Nanobody design against a DUF2019 domain-containing protein from Bacillaceae

The binder covers a mostly helical surface of this DUF2019 domain-containing protein, where exposed hydrophobic side chains and an aromatic pocket are bordered by polar and charged residues. All structures and outcomes described here are computed, and none is measured.

Target sequence: MQKDTSKLIDEFIKNAVVQGEATLEGNYKKGNNAANKLIKIIDNMKRDINLAEKMIDKLIESNEPNVKIWACSVALDIDYKFKEAEQILEHITNSPELGILSLSAEMVLENHKGEKTT

Starting nanobody: DVQLVESGGGLVNPGGSLRLSCAASGRTTSTDVMGWFRQAPGKEREFVVAILGSGSTHDAVSLEGRFTISRDNAKNTVYLQINSLRPEDTAVYYCASLRPSGWYALLDIDGYDYWGQGTLVTVSS

Predicted complex (target, then binder):
Amino acid sequence: MQKDTSKLIDEFIKNAVVQGEATLEGNYKKGNNAANKLIKIIDNMKRDINLAEKMIDKLIESNEPNVKIWACSVALDIDYKFKEAEQILEHITNSPELGILSLSAEMVLENHKGEKTT
Amino acid sequence: DVQLVESGGGLVNPGGSLRLSCAASGRTTSTDVMGWFRQAPGKEREFVVAILGSGSTHDAVSLEGRFTISRDNAKNTVYLQINSLRPEDTAVYYCASLRPSGWYALLDIDGYDYWGQGTLVTVSS
Repeated sequence: MQKDTSKLIDEFIKNAVVQGEATLEGNYKKGNNAANKLIKIIDNMKRDINLAEKMIDKLIESNEPNVKIWACSVALDIDYKFKEAEQILEHITNSPELGILSLSAEMVLENHKGEKTT
Repeated sequence: DVQLVESGGGLVNPGGSLRLSCAASGRTTSTDVMGWFRQAPGKEREFVVAILGSGSTHDAVSLEGRFTISRDNAKNTVYLQINSLRPEDTAVYYCASLRPSGWYALLDIDGYDYWGQGTLVTVSS
């Protein structure tokens, strides 16, 4: 069980790094492949909130900006460490050296702001 | 639903400039991303530029900054300024919108929810 969680964390990180690099390169097909794999992992997390919380706790500590963006999007979706996830995303949004990834973080925040105002 | 109508296409000489417009109507939101894509004859549709509700923009690096997007929220209209036109810019240009929930798919044709019918730009060779 702990080995299964660690494997999912490793797969999450791998695909989030690939998705981020592909996005920075403008290679949307490579990025889509990685995103589809991430979505499958996220679906598992949303079906098992205990798993999700364990994964998020580790993933938000990543040094990789795109790993944090994907993890924070899940954290906001399931209302787990919501304030912390917002702060991480706000920092990335205000980091122009991250290029398009700063826009990704902004869109994640906007998605939850619009959802709450309606 | 959102309806998008592009306009401003036409025939231009190399080195010229052109301004395209995309008028949005129906259920619109200032938080949606607006993007421009193009499809040259015999090629796949490709990303050109996008603008977020905040005004933040991203353009394809291969276009060398020749394409500038802006939006007028009061008119629900997005503009694409194309400068230093080249024959390879000949394409049908499409306006599209993406909800913030599609945040990872900014560059992805399949991520955009609504599309215009396109406007043709022809750059003489």

Numbering is sequential along each chain and follows no antibody scheme. CDR2 lies against target L103 and E106, CDR3 reaches from target N111 past W70 to N32, and framework E44 forms a salt bridge with target K29. Each step edits the parent sequence, meaning the best design so far, and is compared with it.

Step 1. L98F in CDR3 is predicted to be strongly deleterious. L98 rests against target M107, whereas the phenylalanine finds no lasting partner. Binder L106 picks up M107, but V33 loses it, and the backbone hydrogen bond from binder S101 to target N111 disappears. The larger ring probably disturbs the surrounding loops.

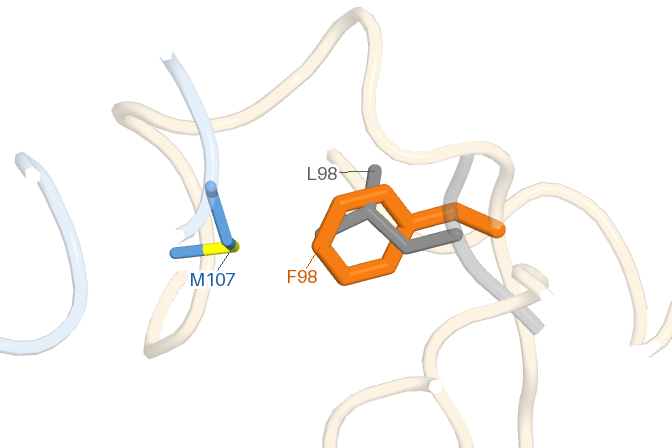
L98F beside target M107, with the old side chain in gray, the new one in orange and target residues in blue. Each close-up shows one of several predicted models, with close polar atoms joined by dashes; the text counts only contacts that most of the models share.

Step 2. P100G, also in CDR3, has a deleterious predicted effect. The proline sits against target E110 and N111, while glycine only grazes M107 and N111. Removing the ring gives up both contact surface and backbone restraint, and either could matter.

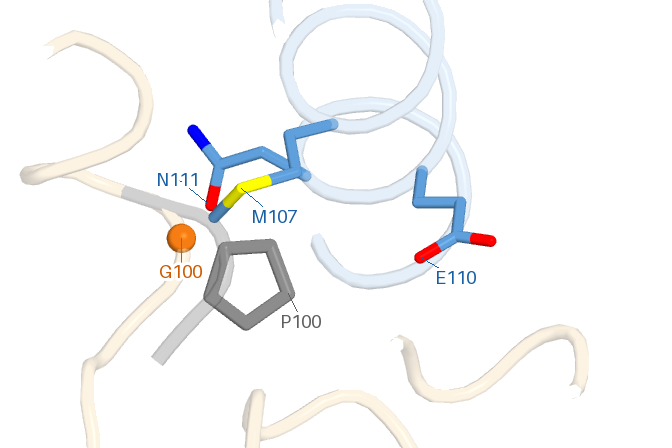
P100G with target M107, E110 and N111.

Step 3. T57A in CDR2 is predicted to be beneficial and enters the parent sequence. Threonine and alanine both just brush target L103, so the contacts do not explain the gain.

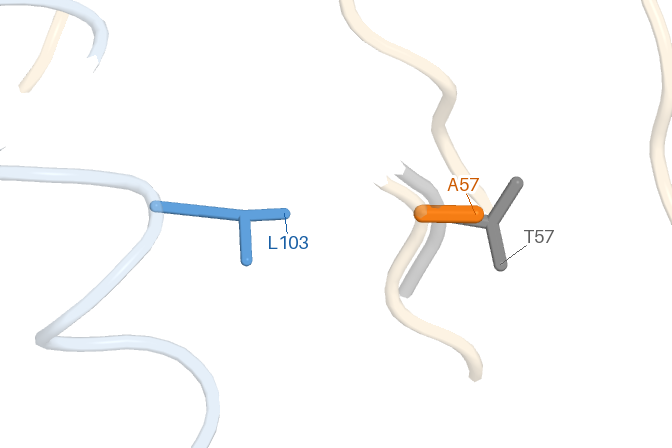
T57A next to target L103.

Step 4. For W103A in CDR3, the prediction is strongly deleterious. The tryptophan fills a pocket lined by target I69, W70, S73, S104, M107 and V108. With alanine, the binder can no longer be placed reliably on the target. A methyl group replaces little of the indole's surface, which suggests that this residue anchors the complex.

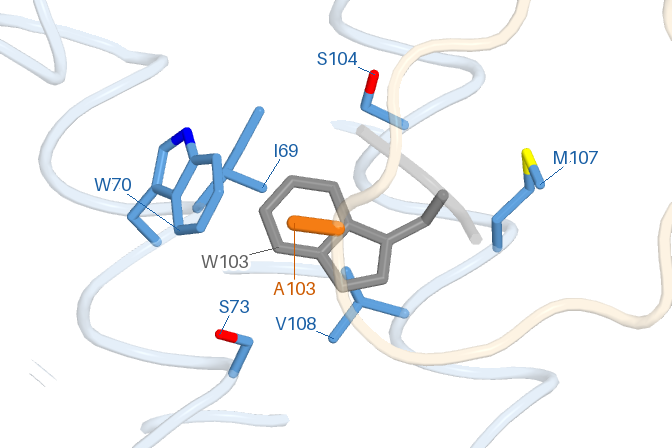
W103A overlaid on the parent's pose, among target I69, W70, S73, S104, M107 and V108.

Step 5. D108T in CDR3 is predicted to be deleterious. The aspartate lies against target Y28 and N32 and hydrogen-bonds to N32, while threonine keeps only the Y28 contact. Binder E44 gains a hydrogen bond to Y28, but W103 loses touch with target S73. The branched, neutral side chain seems less able than a carboxylate to engage the N32 amide.

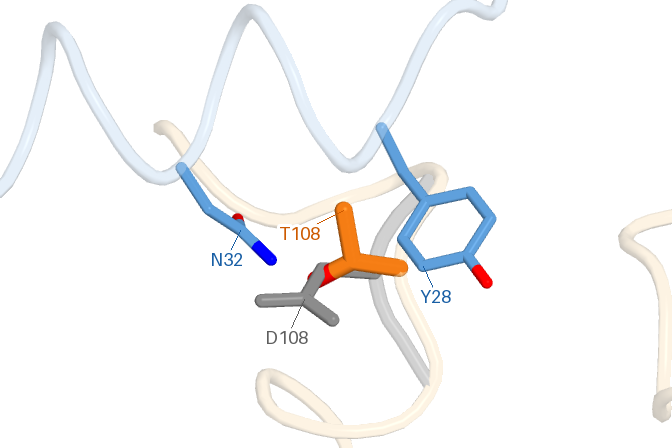
D108T with target Y28 and N32.

Step 6. A strongly deleterious effect is predicted for L107R in CDR3. The leucine nestles among target T23, G26 and I100, and the arginine variant has no dependable binding orientation. A long, charged side chain probably fits poorly in this small, largely nonpolar space.

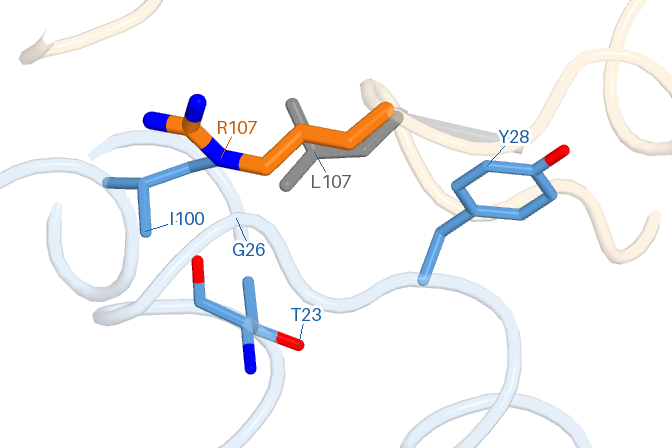
L107R overlaid on the parent's pose, near target T23, G26, Y28 and I100.

Step 7. W103G is predicted to be strongly deleterious. Glycine leaves nothing to fill the pocket between target W70, M107 and their neighbours, and the binder's placement becomes uncertain. Alanine behaves the same way, so the missing indole is a likelier cause than glycine's flexibility.

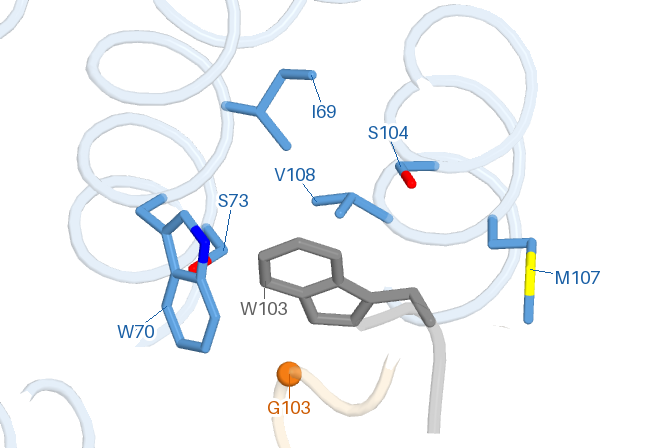
W103G overlaid on the parent's pose, among target I69, W70, S73, S104, M107 and V108.

Step 8. L106P in CDR3 comes out as strongly deleterious in the prediction. L106 makes a hydrophobic contact with target I100, and with proline no trustworthy arrangement of the complex emerges. Proline has less reach and restricts the backbone, so it may both remove that contact and reshape the loop.

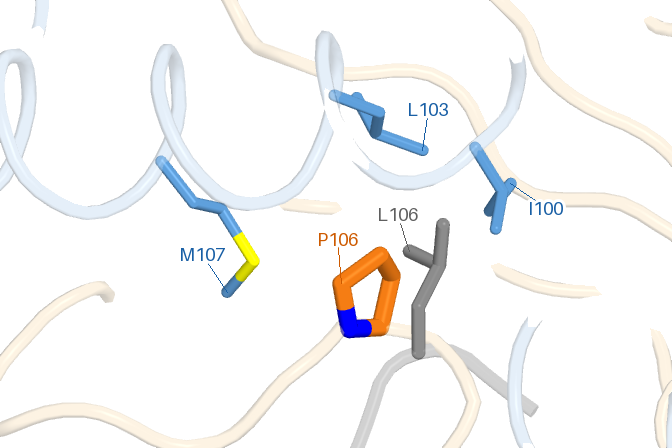
L106P with target I100, L103 and M107.

Step 9. S56F in CDR2 is predicted to be strongly deleterious. The serine touches target L103 and hydrogen-bonds to E106. Phenylalanine lies against both but cannot make the bond, and new contacts from binder H58 and L106 to target L103 do not compensate. Covering a carboxylate with a nonpolar ring, while taking away one of its partners, is a plausible source of the penalty.

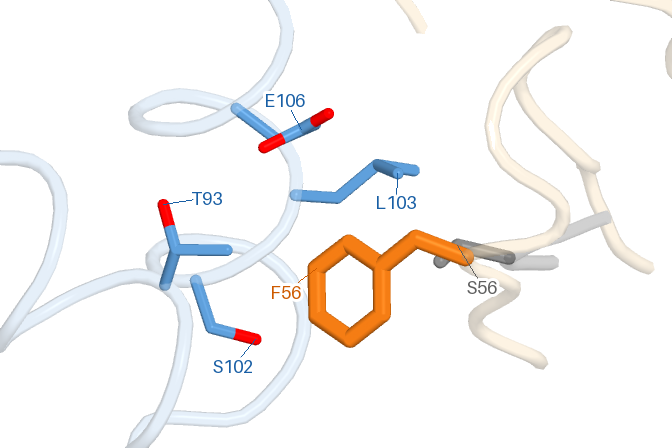
S56F with target T93, S102, L103 and E106.

Step 10. The predicted effect of L106R is strongly deleterious. Replacing the leucine that meets target I100 leaves the binder without a well-defined position. Arginine lacks proline's backbone restriction, so the two results together point to a need for leucine's hydrophobic shape.

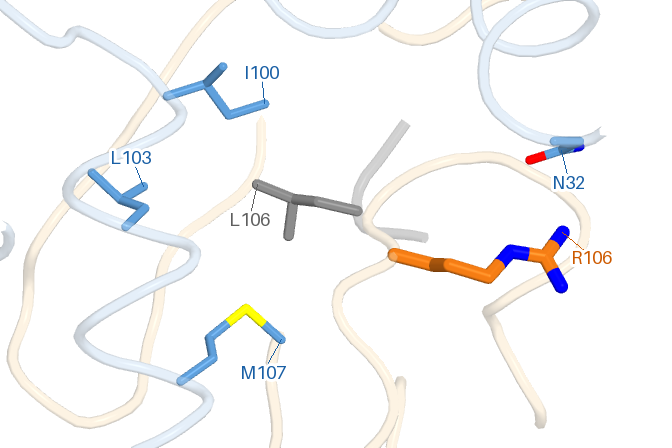
L106R overlaid on the parent's pose, near target N32, I100, L103 and M107.

Step 11. S101G in CDR3 is predicted to be beneficial and is carried forward. The backbone hydrogen bond to target N111 fades to a marginal contact. Binder L98 also loses target M107, and P100 loses target E110 and N111. These losses do not explain a gain, although glycine may relieve strain in the loop. They also suggest that lost contacts alone do not account for steps 1 and 2.

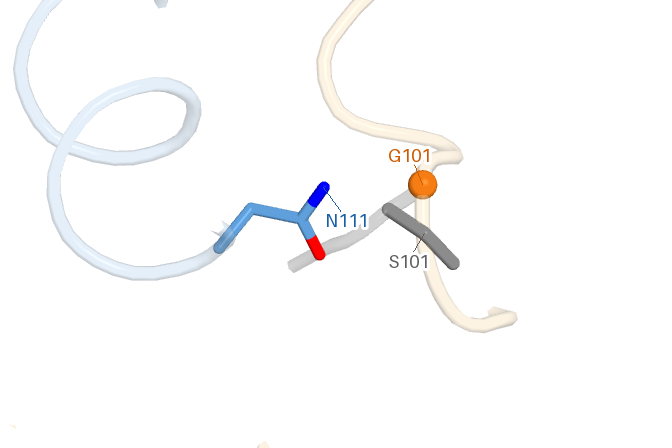
S101G beside target N111.

Step 12. I109P in CDR3 is predicted to be neutral, and the parent sequence keeps its isoleucine. I109 has no persistent target contact, whereas proline meets target Y28. Binder S56 regains target L103, and P100 regains E110 and N111. The added contacts bring no clear advantage.

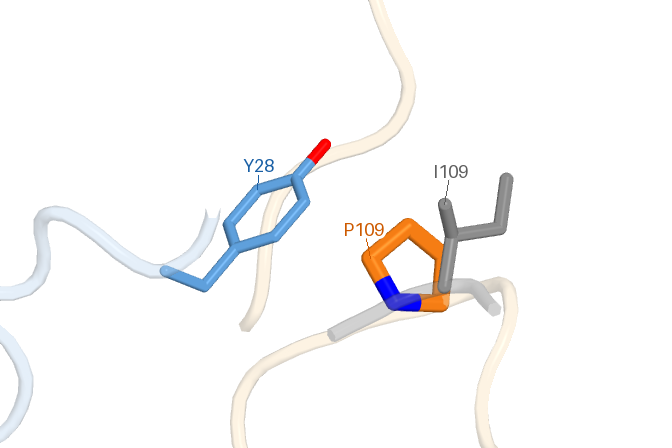
I109P next to target Y28.

Step 13. Together, T31N in CDR1, S56R in CDR2 and I109M in CDR3 are predicted to be beneficial, and all three join the parent sequence. Where S56 hydrogen-bonds to target E106, R56 forms a salt bridge with it, lies along L103, and hydrogen-bonds to S102 and the backbone of T93. Position 31 gives up a faint contact with target E110, and neither residue at 109 holds a contact. Binder G101 recovers the backbone bond to target N111, and L107 regains G26.

Arginine is the likeliest contributor, since it offers a nonpolar stem to L103 and a positive tip to E106, but no edit is tested alone. Its fit also suggests that the difficulty with phenylalanine lies in chemistry or shape more than size.

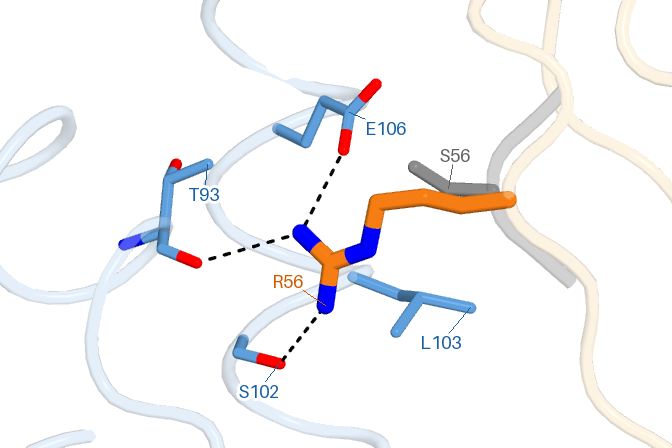
S56R with target T93, S102, L103 and E106.

Step 14. The combination of V33T in CDR1 with Y104F and L107V in CDR3 is predicted to be deleterious. The more polar T33 keeps little of valine's contact with target M107. The shorter V107 only skims target Y28 and I100, where leucine sits firmly against G26 and I100. F104 preserves tyrosine's backbone hydrogen bond to target Q19 and its contacts with A35, I39 and W70. Looser packing at 33 and 107 may explain the result, though the three effects cannot be separated.

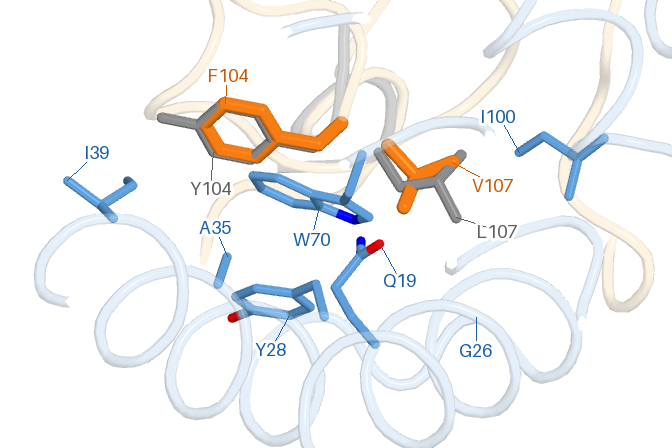
Y104F and L107V with target Q19, G26, Y28, A35, I39, W70 and I100.

Step 15. L106K is predicted to be strongly deleterious. In this parent sequence the leucine touches both target I100 and M107, and the lysine variant cannot be positioned with any certainty. As with proline and arginine, the likely problem is the loss of a well-fitting hydrophobic side chain, here compounded by a charge.

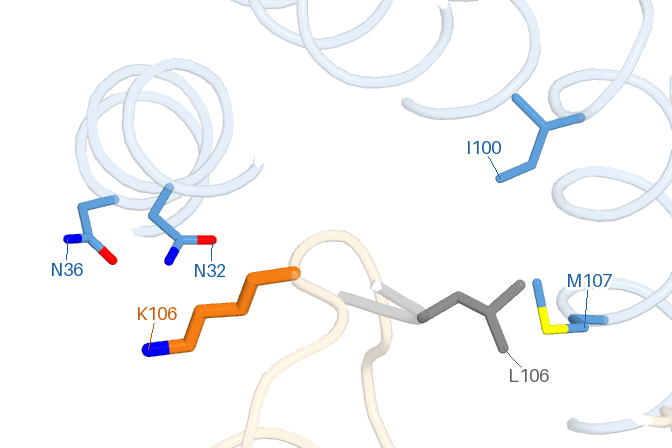
L106K overlaid on the parent's pose, near target N32, N36, I100 and M107.

The best design is the one from step 13, carrying T31N, S56R, T57A, S101G and I109M. It is predicted to be a large improvement on the starting nanobody, and its interface is modelled with confidence.

Final sequence: DVQLVESGGGLVNPGGSLRLSCAASGRTTSNDVMGWFRQAPGKEREFVVAILGSGRAHDAVSLEGRFTISRDNAKNTVYLQINSLRPEDTAVYYCASLRPGGWYALLDMDGYDYWGQGTLVTVSS

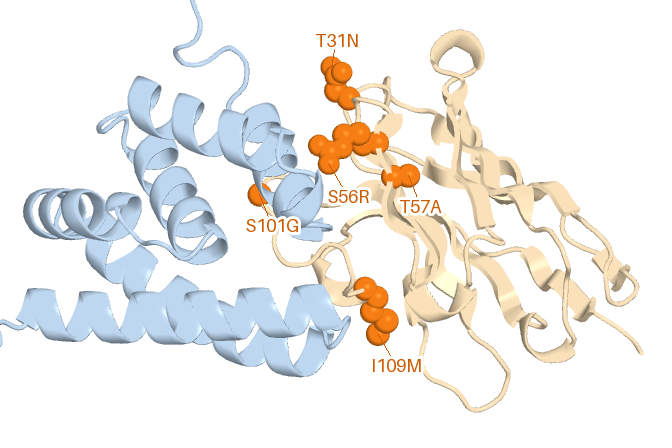
The final complex, with the target in pale blue, the binder in pale orange and side chains that differ from the start as orange spheres.

For this target, the predictions favor a hydrophobic CDR3 core with matched polar groups around it. Binder W103 supplies a large aromatic side chain to the pocket beside target W70, and leucines at 106 and 107 cover the patch around target I100. An aromatic residue at binder 104 meets target A35, I39 and W70, while V33 and L52 shield target M107. At the edges, the favored design has D108 facing target N32, E44 facing K29, and S54 and R56 facing E106. Alanine at 57 and glycine at 101 are preferred despite offering little side-chain contact, and proline is preferred to glycine at 100.

The predictions argue against small residues at binder 103, positive charge at 106 or 107, proline at 106, phenylalanine at 56 or 98, and threonine at 108. Additional contacts alone do not reliably improve predicted binding.